# Side chains at a minibinder interface with methylglyoxal synthase

The binder covers a patch of bacterial methylglyoxal synthase where helices meet loops. Lysines and an arginine offer positive charge, a threonine and exposed backbone offer hydrogen bonds, and leucines and prolines supply nonpolar surface. The binder has 92 residues and faces this patch with its third and fourth helices.

Target sequence: MNIALVAHDNCKKDLVRWAREHVNELKGHRLTCTGTTGRLIDAALRELLGDESPSTPVECLKSGPLGGDQQMGSRIAEGRIDALIFFWDPMLAQPHDVDVKALLRISNLYNIPTACNVATANCLVSSPAFLQEHPQSTYDFSEYTERSLS

Starting binder sequence: SGRAKRRIEEVLERYGKEADPEFREAFERAIEVARNEDISLIDFLLEAEDIFERYVEEGKEKGYPEEKLQRQVEDYEALEDELMEIYVEALQ

The predicted pose of the binder on its target:
């Protein structure tokens, strides 16, 4: 799969940390990032994997201020991104609010798995549906509603 | 390594002298914090990138010429490329 990893504002540290914690779930996939965050993620994962590091480096699109979010949106629309991990800070009023909304809208339109916080990203990479390439609706049955009330 | 650390410091100093004054002060402050707190290069660059992106966005709001902002981005990306090359070599 090709997994997009995007972080805005002060969330890059959280994204790099998350990627390090999930190196084993990520190492078999292609990774695409905006800005130089991809170089940092690539280096952090290679530090952990050593000789097992993939030969293909993390792909780096332009930085957000130079249109990286638009490049990512185009890739999603072309079917070249299979999942999106996108961390941003909702507490900051930002010039990026339009860019955040646009990226999330295109991801929803093309129905790719999307996680916007660490908790959801953890659930996503542990899900059987994570490996589906153009996921169709797989939520016609929800196993998590089977928990009993206490 | 000590050699990689000295190379990194030389690259940072060179870039700092050439950086736009509006960015330079915050960048140099981040370097001093990283040096004093022994912050890793990766963690430093995460902070520096946030500062640089804010600088570019503020420049757009102030109406800076796109050519100026493009050159600043190109120079910053070249800095990170050079630093990461040194870092990756040191890991081997």
């Amino acid at each position: 799969m090709n997994i997009a990893l995007v972080a805005h504002d002060n969330c890059k540290k959280d994204l790099v940390r998350w990627a390090r914690e999930h190196v084993n779930e990520l190492k078999g996939h292609r990774l695409t990032c905006t800005g130089t965050t991809g170089r940092l993620i690539d280096a952090a994962l290679r530090e952990l994997l050593g000789d097992e590091s993939p030969s293909t480096p993390v792909e780096c699109l332009k930085s957000g201020p130079l249109g990286g979010d638009q490049q990512m949106g185009s890739r999603i629309a072309e079917g070249r991104i299979d999942a999106l991990i996108f961390f941003w800070d909702p507490m900051l009023a930002q010039p990026h609010d339009v860019d955040v909304k646009a990226l999330l809208r295109i991801s929803n339109l093309y129905n790719i798995p999307t996680a916007c916080n660490v908790a959801t990203a953890n659930c996503l990479v542990s899900s059987p549906a994570f490996l589906q390439e153009h996921p169709q609706s797989t939520y016609d049955f929800s196993e998590y509603t089977e928990r009993s009330l206490s | 390594s000590g050699r990689a650390k000295r190379r990194i410091e030389e690259v940072l100093e060179r870039y700092g002298k050439e950086a736009d004054p509006e960015f330079r002060e915050a960048f140099e402050r981040a370097i001093e914090v990283a040096r004093n707190e022994d912050i890793s290069l990766i963690d430093f660059l995460l902070e520096a990138e946030d500062i640089f992106e804010r600088y570019v966005e503020e420049g757009k709001e102030k109406g800076y010429p796109e050519e100026k902002l493009q050159r600043q981005v190109e120079d910053y990306e070249a800095l990170e490329d050079e630093l990461m090359e040194i870092y990756v070599e040191a890991l081997q």

All structures and binding effects here are computed rather than measured, so they may be mistaken. Each candidate makes one or more swaps in the best design so far and is compared with it. Target residues are marked as such; all others belong to the binder.

## Helix 3 and its surroundings

Does E37P/L46V loosen the starting design's hold on the target?

Result: No, the predicted hold becomes firmer. Loop position 37 has no lasting target contact before or after. In helix 3, L46 rests against target K12, K13, V16 and L40, while the smaller valine reaches only the lysines. Elsewhere, D43 meets target K13, and E80 gains contact with target R39 and the backbone of target T36. Neither swap can take the credit alone, and both carry forward.

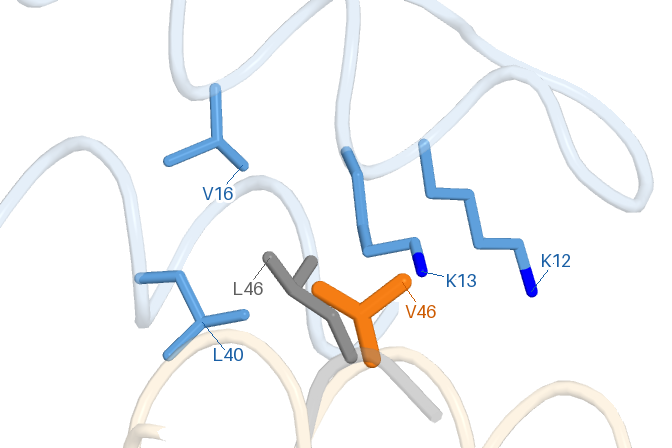
L46V, with the old side chain gray, the new one orange, and target K12, K13, V16 and L40 blue. Here and below, any dashes link polar atoms that lie close in one sampled model; the discussion ignores those that don't recur across predictions.

What is the expected effect of D43W/V73M on binding?

Result: It is expected to diminish binding. Beforehand, D43 in helix 3 touches target K13, and V73 in helix 4 touches target L66. Both replacements are bulkier, but the candidate cannot be placed reliably on the target, so the cause stays open. Both swaps are dropped.

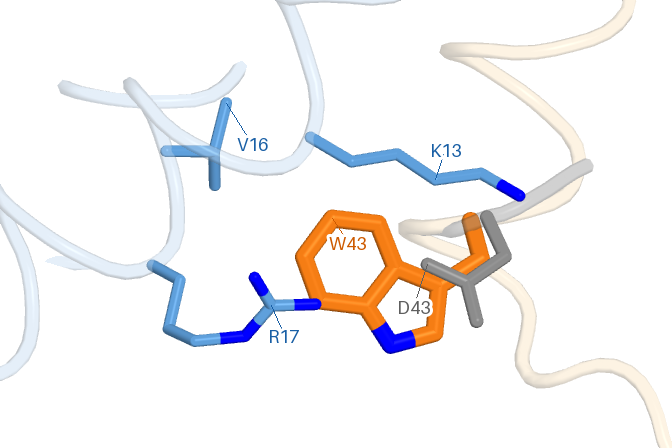
D43W beside target K13, V16 and R17.

Is binding preserved with E53K?

Result: No, predicted binding is reduced. E53, in helix 3, forms a salt bridge with target K12 and lies against target P65. No dependable arrangement emerges for the lysine candidate, though repulsion between like charges is a plausible cause. E53 stays.

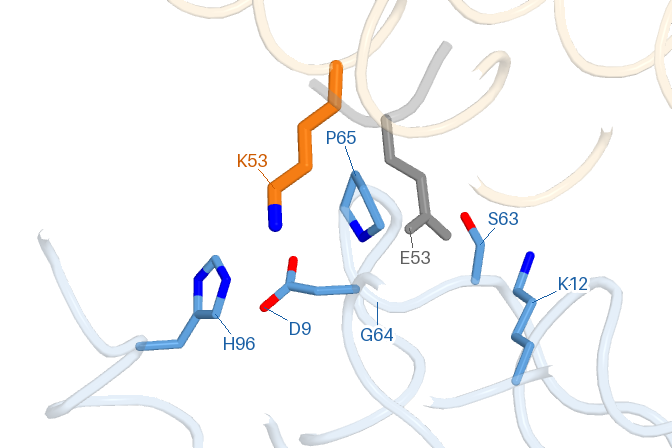
E53K with target K12, S63 and P65.

Does the D50A candidate bind more tightly or more loosely than the best design so far?

Result: Neither; it is modelled to bind about as well. D50, in helix 3, makes a salt bridge with target K12, whereas alanine only grazes target D9. That bridge apparently brings little net benefit. The swap is not kept.

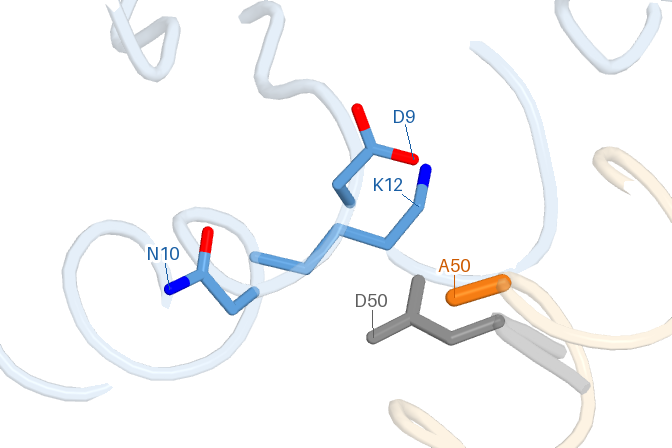
D50A near target D9, N10 and K12.

## The end of helix 4

True or false: L91K would outperform the best design so far.

Result: False, the two are predicted to tie. L91 just brushes target A43 and E47, and lysine forms a salt bridge with that glutamate. Meanwhile, E80 loses its hydrogen bond to the backbone of target T36. Gain and loss may offset each other, and L91 stays.

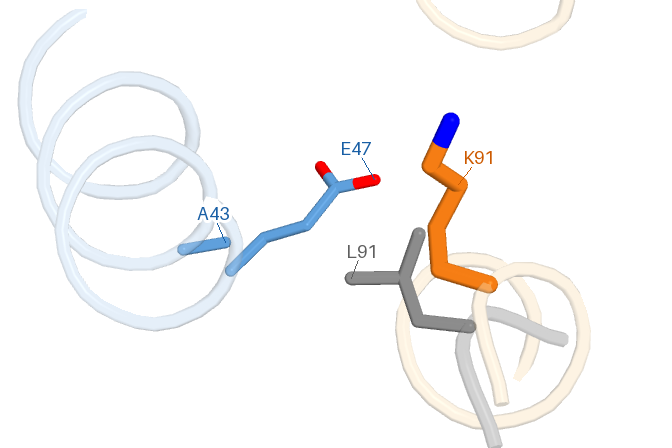
L91K beside target A43 and E47.

## The middle of helix 3

Does D50N weaken the binder's hold?

Result: No, the predicted hold becomes far firmer. Asparagine trades the salt bridge with target K12 for a hydrogen bond, settles against target D9 and hydrogen bonds to its backbone. Unlike aspartate, its side chain can donate hydrogen bonds, which probably suits this site. Alanine's tie suggests that removing the charge is not enough. D50N carries forward.

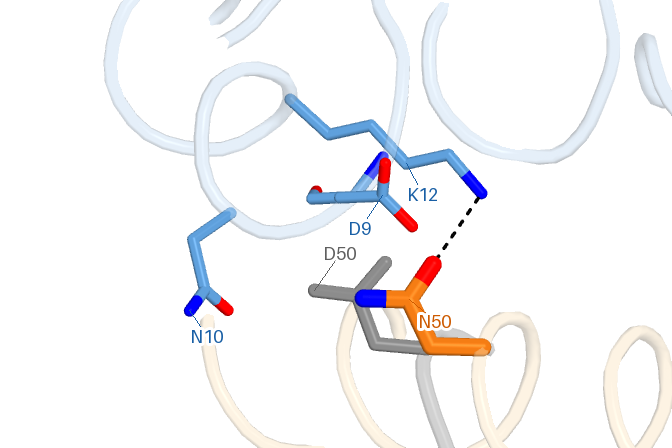
D50N with target D9, N10 and K12.

What is E49H expected to do to binding?

Result: It is expected to diminish binding greatly. E49 forms a salt bridge with target K12, fits against target G35, T36 and S63, and hydrogen bonds to that threonine's side chain and backbone. Histidine still touches target K12 and bonds to target T36, but lacks the salt bridge and backbone bond. The site seems to need a carboxylate, and E49 stays.

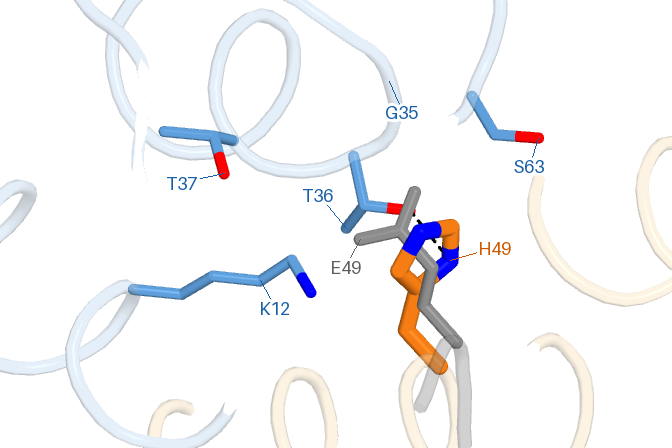
E49H among target K12, G35, T36 and S63.

Is binding preserved in the E49Y candidate?

Result: No, it is predicted to fall sharply. Tyrosine leans on target T36 with none of glutamate's polar bonds. Other links also go: E53 to target S63, Y76 to target T36, and E77 to target K62. The large, neutral ring may unsettle the surrounding network, and it is not kept.

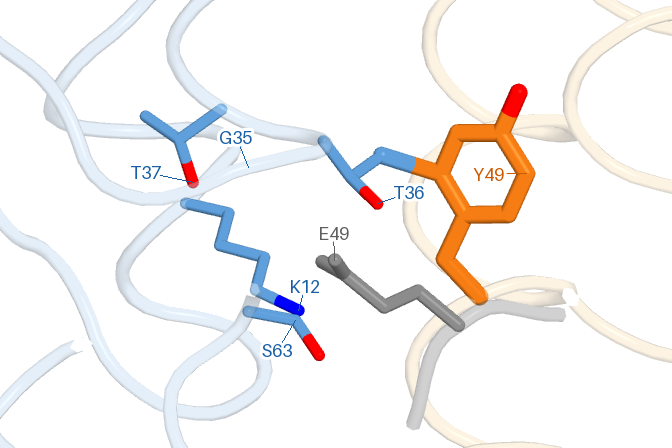
E49Y among target K12, G35, T36 and S63.

Does E47K/E57L make binding tighter or looser?

Result: Much looser, by prediction. Binder E47 has a salt bridge with target K13, while lysine there finds no steady partner. Position 57 shifts from target P65 to target L66, and N50 loses its contact with target D9, backbone bond included. Charge reversal could be responsible, but this pair does not separate the swaps. Both are dropped.

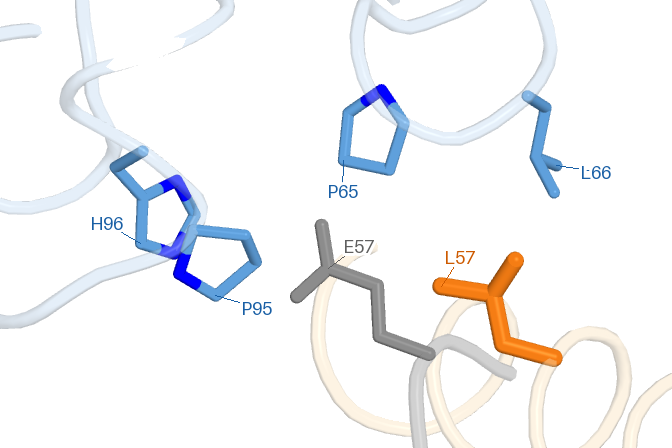
E57L near target P65, L66, P95 and H96.

True or false: with N50 now in place, E53K would beat the best design so far.

Result: False, it is predicted to do far worse. Here E53 pairs with target K12, hydrogen bonds to target S63 and touches target P65. The lysine candidate again has no trustworthy placement. Both attempts are consistent with a need for negative charge at this position, so E53 remains.

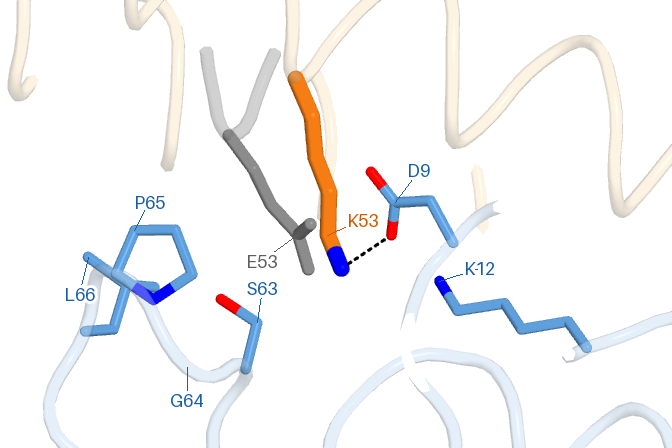
E53K with target K12, S63, P65 and L66.

Does V46L reduce the hold on the target?

Result: No, the modelled hold is firmer. Leucine keeps valine's contacts with target K12 and K13 and extends to target T36 and L40, probably filling the space better. This single swap suggests that the earlier gain from E37P/L46V came from the proline, although the binder has since changed at position 50. L46 carries forward with P37 and N50.

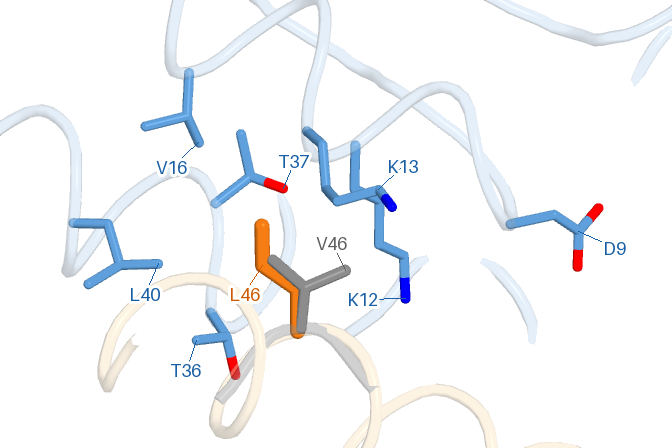
V46L against target K12, K13, T36 and L40.

## Along helices 3 and 4

What effect should V56L/K68L have on binding?

Result: Essentially none is expected. V56 in helix 3 touches target L66, but leucine makes no lasting contact here. Position 68 in helix 4 has no steady partner either way. Contacts gained elsewhere, including V73 with target L66, may compensate for those lost. Neither swap is kept.

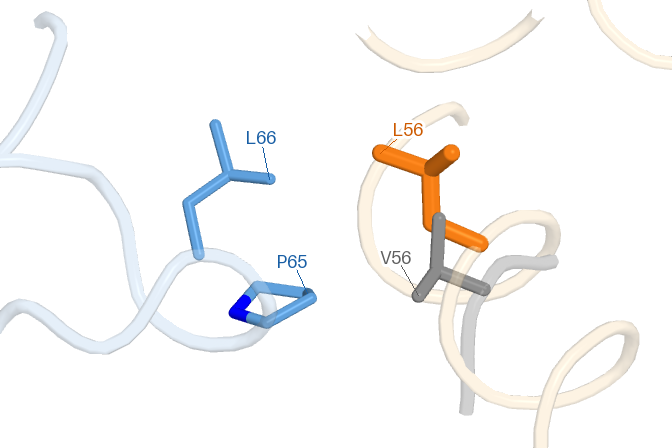
V56L beside target P65 and L66.

Does the E61D candidate preserve binding?

Result: Yes, predicted binding is essentially preserved. E61, late in helix 3, only skims target P95, and the shorter aspartate has no stable contact. There seems to be little to lose here. E61 stays.

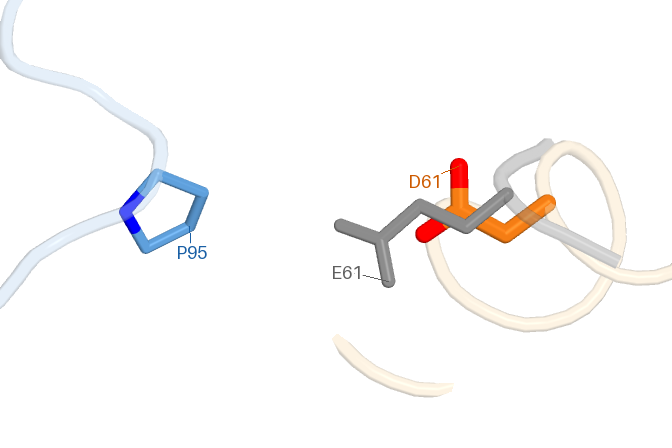
E61D near target P95.

Is binding tighter or looser with N50D/K60V?

Result: It is computed to be far looser. Aspartate restores the salt bridge with target K12 but gives up the backbone bond to target D9. Valine removes only a glancing contact between K60 and target P65. The earlier D50N result makes position 50 the likelier cause, though K60V is not tested alone. Both are dropped.

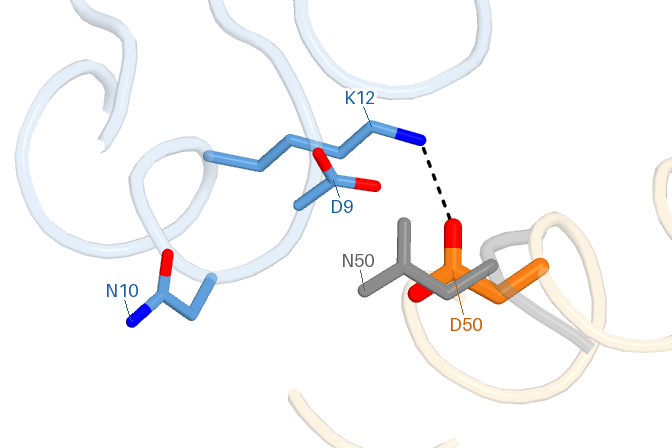
N50D beside target D9, N10 and K12.

True or false: E49S/L91N would bind better than the best design so far.

Result: False, it is predicted to fall far short. Serine hydrogen bonds to target K12 and touches target T36, but loses glutamate's salt bridge and its bonds to that threonine. Position 91 loses only a faint contact with target E47. The other swaps at 49 point toward serine as the main problem, without proving it. Neither swap is kept.

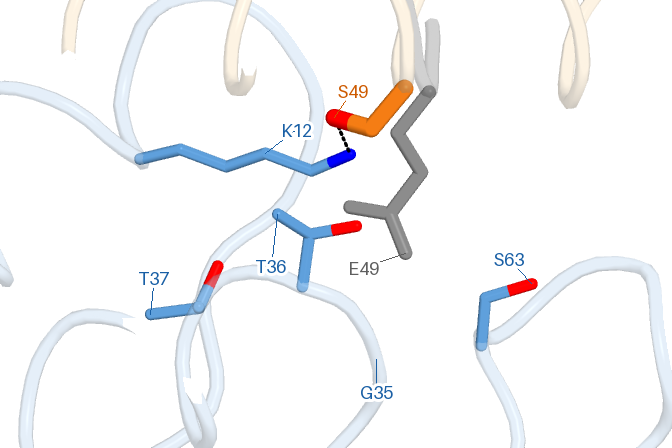
E49S among target K12, G35, T36 and S63.

Does Y87I loosen the binder's hold?

Result: Yes, the predicted hold is greatly reduced. Y87 in helix 4 lies against target L40, whereas isoleucine makes no sustained contact. The shorter, branched side chain probably cannot match the ring's reach, although the contacts alone hardly explain so large a drop. Y87 stays.

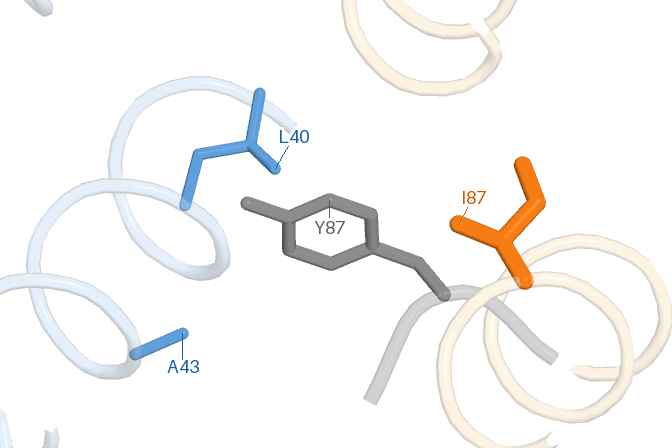
Y87I beside target L40 and A43.

What is the expected effect of V56L/E57L?

Result: Binding is expected to stay about the same. Position 56 keeps its contact with target L66, and L57 rests on target P65, where glutamate only brushes target P65 and H96. This tolerance for L57 suggests that E47K drives the loss in E47K/E57L, though the surrounding sequences differ. Neither swap carries forward.

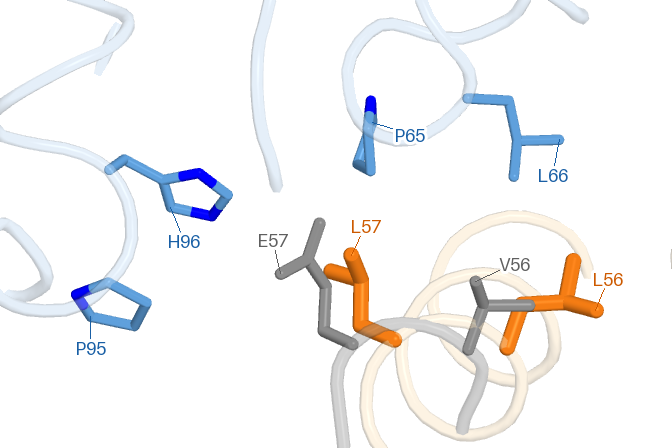
V56L/E57L with target P65, L66, P95 and H96.

## The whole interface

The best design overall is the V46L candidate, which differs from the start by E37P/D50N. It is predicted to bind far better than the start, and its interface is modelled with confidence.

Final binder sequence: SGRAKRRIEEVLERYGKEADPEFREAFERAIEVARNPDISLIDFLLEAENIFERYVEEGKEKGYPEEKLQRQVEDYEALEDELMEIYVEALQ

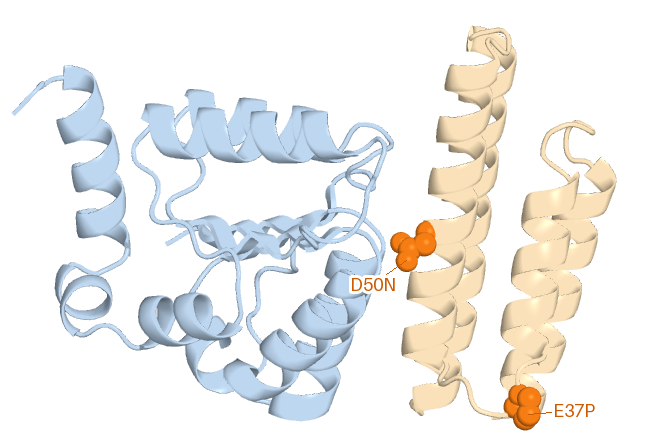
The final complex, with the target pale blue, the binder pale orange and the side chains changed by E37P/D50N as orange spheres.

The predictions favor a polar cluster on helix 3, built around target K12. Glutamates at 49 and 53 pair with that lysine and hydrogen bond to target T36 and S63, respectively. Position 50 does best with asparagine, a neutral amide that also bonds to the backbone of target D9.

Beside this cluster, they favor side chains long enough to reach target L40: leucine at 46 and tyrosine at 87. Proline at loop position 37 appears helpful, for reasons the contacts do not show. Helix 4 also supplies E77 for target K62, and E80 and D81 for target R39, though no swap tests these. Positions 56, 57, 61, 68 and 91 each tolerate some change without a predicted gain.

The predictions argue against histidine, tyrosine and probably serine at 49, lysine at 53, aspartate at 50, shorter branched side chains at 46 or 87, and probably lysine at binder position 47. An added salt bridge is not enough by itself: the favored side chains match their site in reach and hydrogen bonding as well as charge.